User: The target is formamidopyrimidine-DNA glycosylase from Pseudomonadota: MPELPEVETTIRGLSEVLMGEKIIDVKVRRASLRRPIPSDIQERLIGSTIISLSRRAKYGIIVNDRDDALIFHLGMSGRWKINPENFEKHDHFVLQTKNNFIVSLYDPRRFGSLDLVKKNQLLEWSYFRNIGPEPLTGNFNPEYLQKKLFSSSAPIKKILLDQKVVAGIGNIYACEALHQAKIHPQRPSKNLNFDEITSLVFSIKNILQKAIAEGGSTLKDYARPNGELGYFSTKFKVYGKEGEQCECGHTIERYTLGGRSTFLCSSCQK
The starting nanobody, numbered sequentially, is: DVQLQASGGGSVQAGGSLRLSCVASQNVVSKLIMGWYRQVPGSQRERVALIHRGRSAYAGSVEGRFTISRDNAKNSIYLQMNNLKPEDSAVYYCRAALYTAYWGQGTQVTVSS

A model of the two together, with the target as the first chain:
Amino acid sequence: MPELPEVETTIRGLSEVLMGEKIIDVKVRRASLRRPIPSDIQERLIGSTIISLSRRAKYGIIVNDRDDALIFHLGMSGRWKINPENFEKHDHFVLQTKNNFIVSLYDPRRFGSLDLVKKNQLLEWSYFRNIGPEPLTGNFNPEYLQKKLFSSSAPIKKILLDQKVVAGIGNIYACEALHQAKIHPQRPSKNLNFDEITSLVFSIKNILQKAIAEGGSTLKDYARPNGELGYFSTKFKVYGKEGEQCECGHTIERYTLGGRSTFLCSSCQK
Amino acid sequence: DVQLQASGGGSVQAGGSLRLSCVASQNVVSKLIMGWYRQVPGSQRERVALIHRGRSAYAGSVEGRFTISRDNAKNSIYLQMNNLKPEDSAVYYCRAALYTAYWGQGTQVTVSS
Repeated sequence: MPELPEVETTIRGLSEVLMGEKIIDVKVRRASLRRPIPSDIQERLIGSTIISLSRRAKYGIIVNDRDDALIFHLGMSGRWKINPENFEKHDHFVLQTKNNFIVSLYDPRRFGSLDLVKKNQLLEWSYFRNIGPEPLTGNFNPEYLQKKLFSSSAPIKKILLDQKVVAGIGNIYACEALHQAKIHPQRPSKNLNFDEITSLVFSIKNILQKAIAEGGSTLKDYARPNGELGYFSTKFKVYGKEGEQCECGHTIERYTLGGRSTFLCSSCQK
Repeated sequence: DVQLQASGGGSVQAGGSLRLSCVASQNVVSKLIMGWYRQVPGSQRERVALIHRGRSAYAGSVEGRFTISRDNAKNSIYLQMNNLKPEDSAVYYCRAALYTAYWGQGTQVTVSS
């Protein structure tokens, strides 16, 4: 569920309380998530000072003054809580700063991950090696995307979901960007002309920037417990809105494409 | 969109006290990370104090002298500044943040020796 905007806003929120702060306590309340939490994580983090926070694709990266990089992935249900009043069952990993601020990784489904690697090994880390360009940089542009699409018969939505082509885009933002660009998600990728590719690249950047500005997307049921809300879900044009009216007046449709629910307006998107 | 209104600045002698106030346009003080920052001309803004969910943090240079507090009913935060020093002279800004940051206009504090 968390895509690029949700991880970006998570990193920005964590930066407010962690940047430049000394870690004085680390609690590991469950030994594993998708995979084991590093057994030496307390030893490597306690006493260290956080010197940077950043994002790559759907990963958050927190670097301390010992050049250790704590890397998190939120999976389907993961989120960080800032200064929770109480720890719940699914608060699996807790950091406390010298200034007595607390952050906790909450993950009911445990599909997320925590890893600890040296900063100088990040580029060659196996989960990062083949990730494509960040969509909000100049390395993702119409000329680049044209080269990726020009010989592919795959549906354009499948190409946008491929992390080797472009980093951090998932089902929500693929559907929203294709709607804004007026492109049918099943279009064979090689059939997009350059004007359509230009519109799609603009729409991807615009949708992601807007989502970041709104704090990401929070589903109704997952937003209630602590008041840390992303409001972009109130701005969806198609995602999760099957049976509702598009702005053009036609009904939004849902179908399965590549095992994922796909939302579109077939009147707007050709 | 959150609007913040800061007030309470002024001139005092060293050793004096001032209380700054910041009122938010929406009911956000109990939810967002609220704080005070200050800026001396030619320098970057520095964080002075934060408050979030009953926890407070302070810059080392003001710890023990400044107290941040909030009043959720008035949608306000405060900065009580005691034992003021000339180096505390700055424009003070309130800030509300979680994913997007909102800034108040500054209020000038001038401490004369």

Model: Every structure and binding outcome here is computed rather than measured.

User: Is I33K+L50F+R53K+T100Q expected to keep, gain or lose binding?

Model: It is likely to lose a great deal, and no reliable pose emerges. Binder Ile33 originally rests against target Glu16, and binder Leu50 against target Phe101. Added charge or bulk may disrupt that fit, but no edit can be singled out.

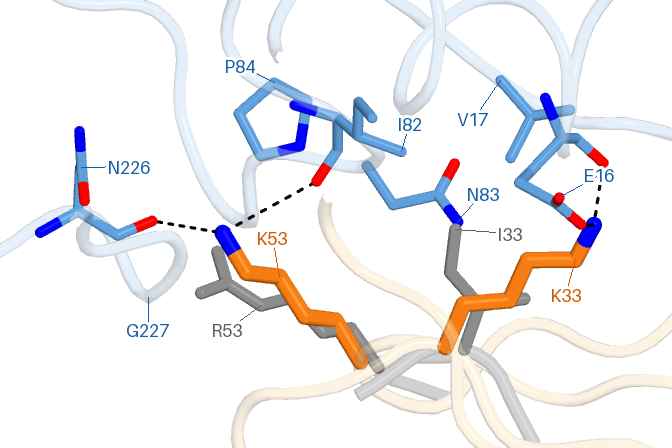
R53K and I33K near target Glu16, Ile82 and Asn83, with old side chains gray, new ones orange and target residues blue. The close-ups each come from a single predicted structure, whose polar contacts are dashed; the text follows the consensus of the predictions, so the two can differ.

User: Does R53K alone bind more tightly than the starting design, our reference?

Model: No, about as tightly in the prediction. Both side chains are positive and only graze target Ile82 and Asn83, so losing a faint touch on target Asn226 seems to cost little.

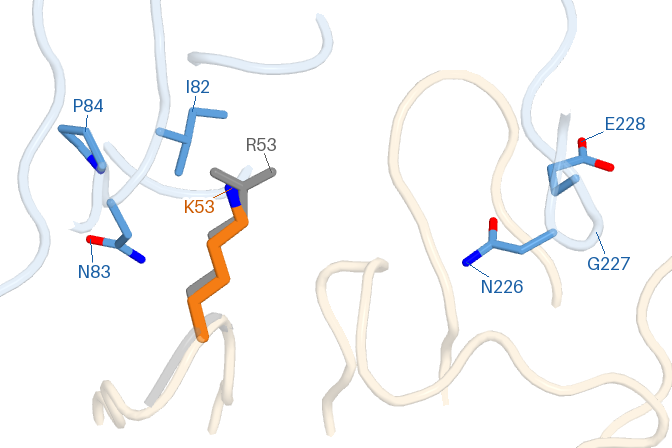
R53K beside target Ile82, Asn83 and Asn226.

User: Does Y58W+Y99G outperform the reference?

Model: No, it is predicted to underperform. Binder position 58 brushes target Asn99 either way. In CDR3, Tyr99 lies against target Thr9 and Gly215, whereas glycine only skims target Arg12. The missing ring is the likelier cause.

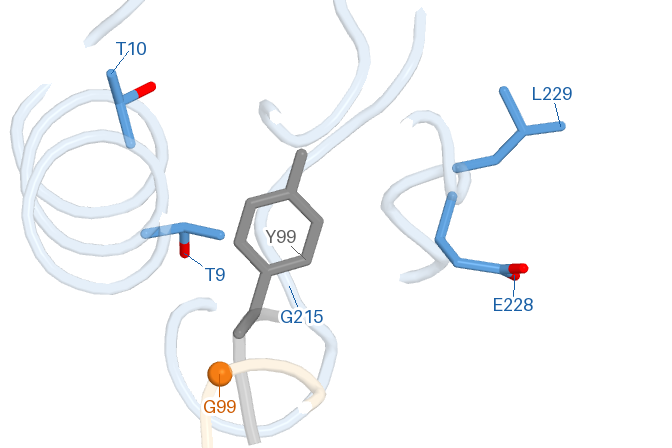
Y99G near target Thr9, Thr10 and Gly215.

User: Does L98F reduce binding?

Model: No, predicted binding holds. This CDR3 residue exchanges contact with target Glu228 for contact with target Ile82 and a backbone hydrogen bond to target Gly13, apparently an even trade.

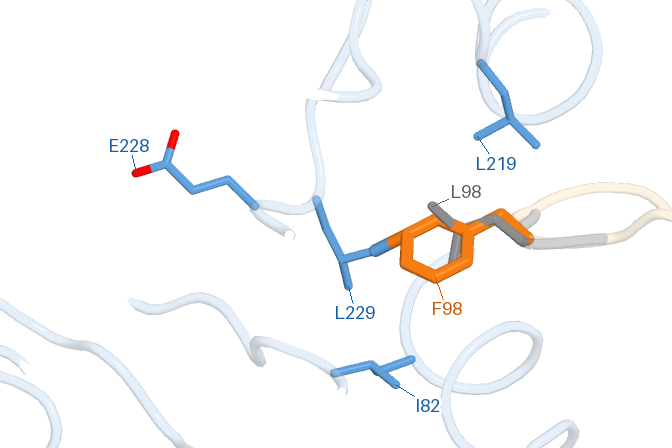
L98F near target Ile82 and Glu228.

User: Does H52F improve complementarity at the interface?

Model: Yes, modelled binding improves, making this the reference. In CDR2, Phe52 keeps histidine's contacts with target Ile82 and Phe101, reaches target Asn226 and hydrogen-bonds to target Asn83 through its own backbone. Binder Ile33 also gains contact with target Val17. A nonpolar ring probably suits the hydrophobic Ile82 and Phe101 better than polar histidine does.

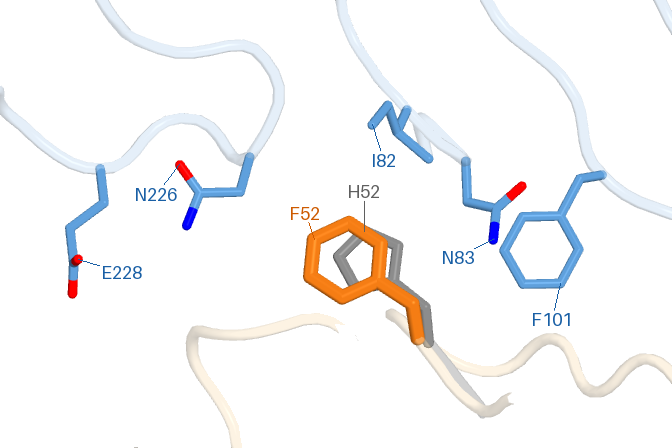
H52F among target Ile82, Asn83, Phe101 and Asn226.

User: On this new reference, is L98F a gain or a loss?

Model: Seemingly neither, by the prediction. Here binder Leu98 already has the backbone bond to target Gly13, and phenylalanine gives it up to lean on target Leu229.

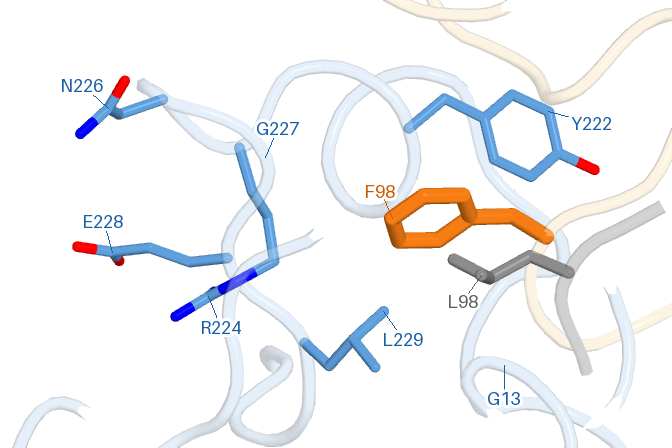
L98F near target Gly13 and Leu229.

User: Should L32I+Y99L keep, gain or lose binding?

Model: A large loss is predicted. Binder Ile32 adds only glancing contacts. Binder Leu99 keeps target Glu214 and Gly215 and reaches Arg224, but loses the tyrosine's contacts with target Thr9 and Arg12. The bond to target Gly13 and the contact with Val17 also vanish, suggesting the ring helps seat the surrounding loops.

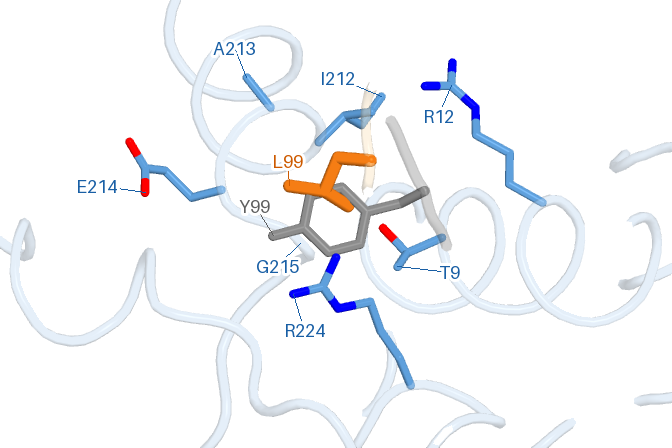
Y99L near target Thr9, Arg12, Glu214 and Gly215.

User: Does K31R+L32F+R53K+T100R bind more tightly than the reference?

Model: Yes, more tightly in the model, and it becomes the reference. Binder Thr100 only brushes target Ala213, while the longer Arg100 lies against it and hydrogen-bonds to its backbone. That may outweigh losing binder Lys31's salt bridge to target Glu228, along with binder contacts to target Asn226 and Asn99. Neither Arg31 nor Phe32 of the binder makes steady contact, but credit belongs to the whole set.

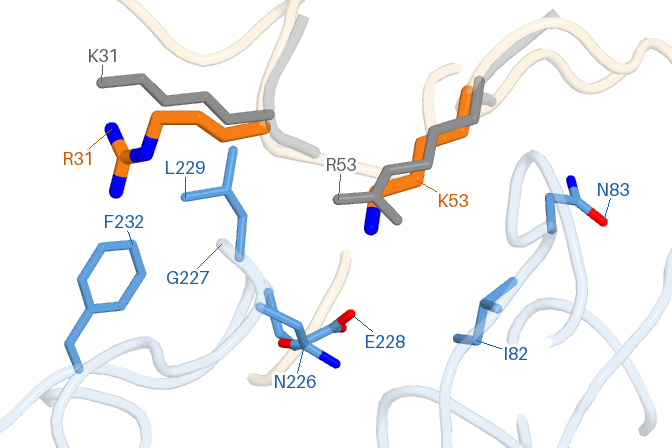
R53K and K31R near target Ile82, Asn83, Asn226 and Glu228.

User: Does F52L+R55M+Y99I+R100K outperform the reference?

Model: No, it is predicted to underperform badly, with no dependable pose. The binder loses the rings at 52 and 99, and methionine cannot reproduce Arg55's hydrogen bonds to target Asn100. Disturbing CDR2 and CDR3 together may be too much.

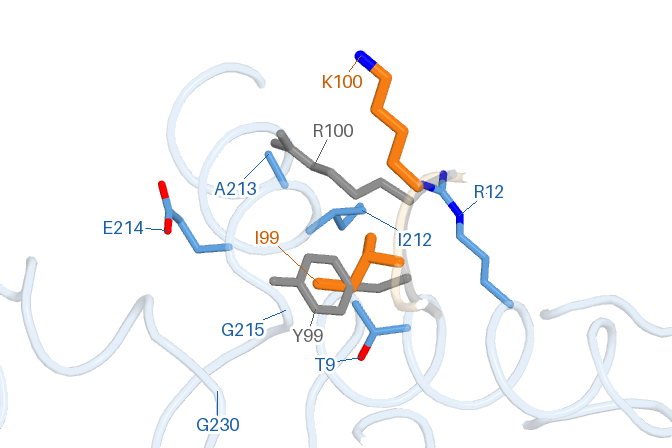
Y99I and R100K near target Thr9, Arg12 and Ala213.

User: Does I33V+F52W+Y99V+R100M reduce binding?

Model: Yes, sharply in the prediction, again without a trustworthy pose. Binder Val99 is much smaller than tyrosine, Met100 lacks arginine's hydrogen-bonding group, and Trp52 might crowd target Ile82 and Phe101. Their separate effects are unknown.

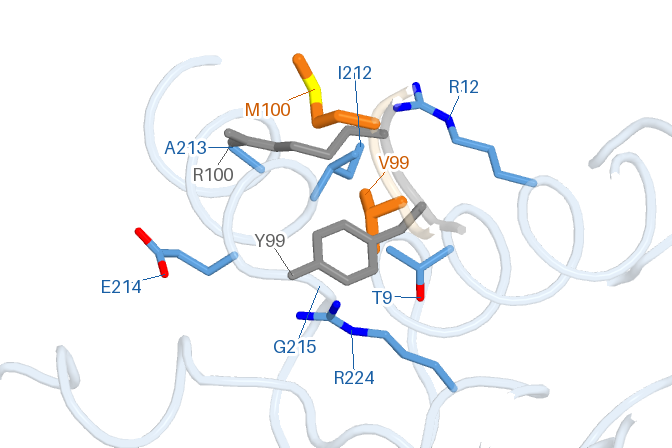
Y99V and R100M near target Thr9, Ala213 and Glu214.

User: Does R31Y+F52L+R95K+L98Y improve the fit?

Model: No, modelled binding worsens. Binder Lys95 keeps the salt bridge to target Glu16 but not arginine's close packing, and binder Leu50 leaves target Phe101. Yet Leu52 retains the same partners, and both new tyrosines add contacts around target Asn226, so the contacts do not fully explain the loss.

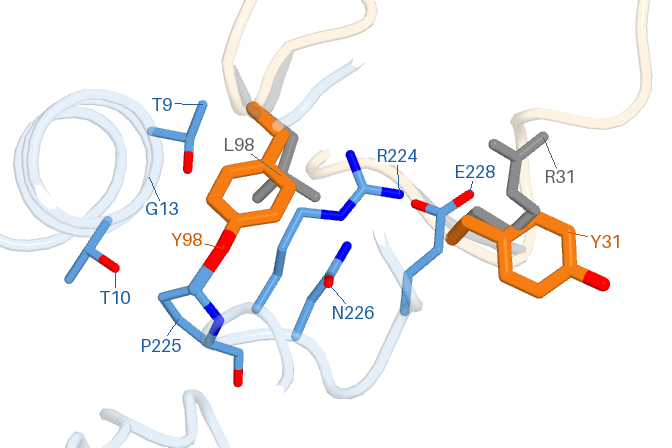
L98Y and R31Y near target Gly13, Arg224, Asn226 and Glu228.

User: Is A97G+L98F a gain or a loss?

Model: A predicted gain, and the pair joins the reference. Binder Gly97 gives up alanine's contact with target Glu16. Phe98 loses the backbone bond to target Gly13, but nestles against target Gly13, Leu14 and Ile82 and bonds through its backbone to target Glu228. Binder Ile33 shifts from target Glu16 and Val17 to Ile82, and binder Phe32 meets target Glu228. L98F alone makes little difference on earlier references, so glycine's flexibility may help the ring settle, though A97G is never tested alone.

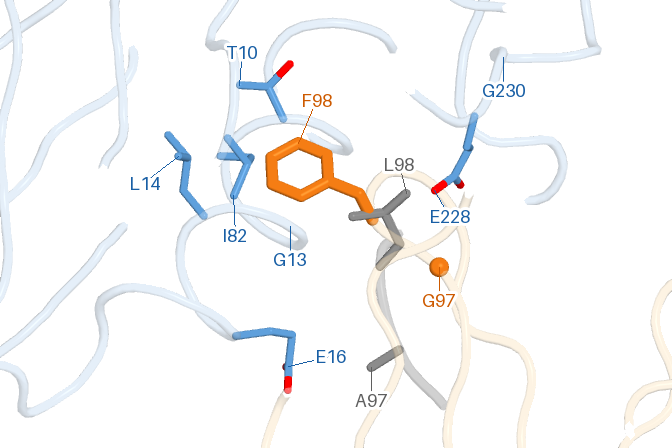
L98F and A97G near target Gly13, Leu14, Ile82 and Glu228.

User: Is K53L expected to keep, gain or lose binding?

Model: It is likely to keep it, and Lys53 stays. Either side chain rests against target Asn83, so charge seems unimportant here.

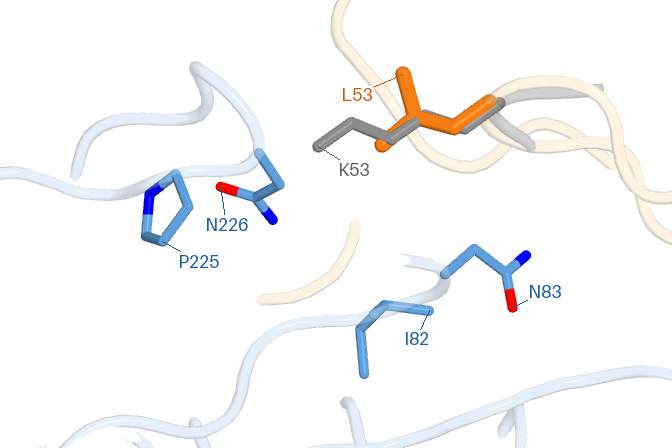
K53L beside target Ile82 and Asn83.

User: Does F32N+F52L+Y99N+R100Y bind more tightly than the reference?

Model: No, far less tightly in the prediction, and in a different pose. Binder Asn32 loses target Glu228, Leu52 loses target Phe101 and Asn83, and Tyr100 forfeits arginine's bond to target Ala213 and salt bridge to Glu214. Binder Asn99 forms new hydrogen bonds around target Arg12 and Ala213, which apparently cannot make up for these losses and the missing ring.

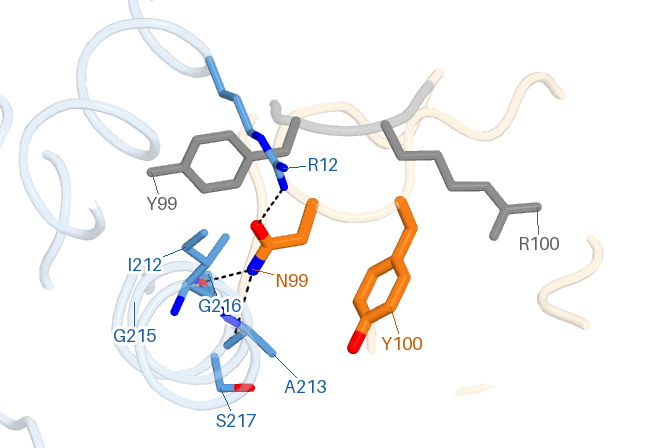
Y99N and R100Y near target Arg12, Ile212 and Ala213, with the old binder laid onto the new pose.

User: Which design is best overall?

Model: The one carrying K31R+L32F+H52F+R53K+A97G+L98F+T100R, predicted to bind far better than the start, with a confidently modelled interface: DVQLQASGGGSVQAGGSLRLSCVASQNVVSRFIMGWYRQVPGSQRERVALIFKGRSAYAGSVEGRFTISRDNAKNSIYLQMNNLKPEDSAVYYCRAGFYRAYWGQGTQVTVSS

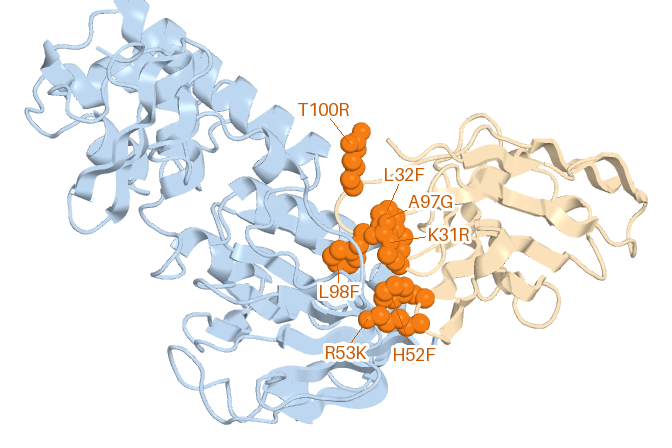
The final complex, with the target pale blue, the binder pale orange and side chains that differ from the start as orange spheres.

User: What does this target want from a binder?

Model: The predictions favor nonpolar side chains against target Ile82 and Phe101, supplied by binder Ile33, Leu50 and Phe52. Phe52 is the only edit shown to help alone. In CDR3, they favor Gly97 paired with Phe98 against target Gly13 and Leu14, and Tyr99 spanning target Thr9 and Gly215.

Binder arginines provide polar anchors: Arg47 pairs with target Glu21, Arg55 bonds to target Asn100, Arg95 lies against target Glu16, and Arg100 engages target Ala213 and Glu214. Arg47 is never varied, and the others change only in combinations. Binder position 53 tolerates arginine, lysine or leucine.

The predictions argue against replacing binder Tyr99 with something smaller, or Phe52 with leucine or tryptophan. Every such variant fares worse, although each carries other edits too.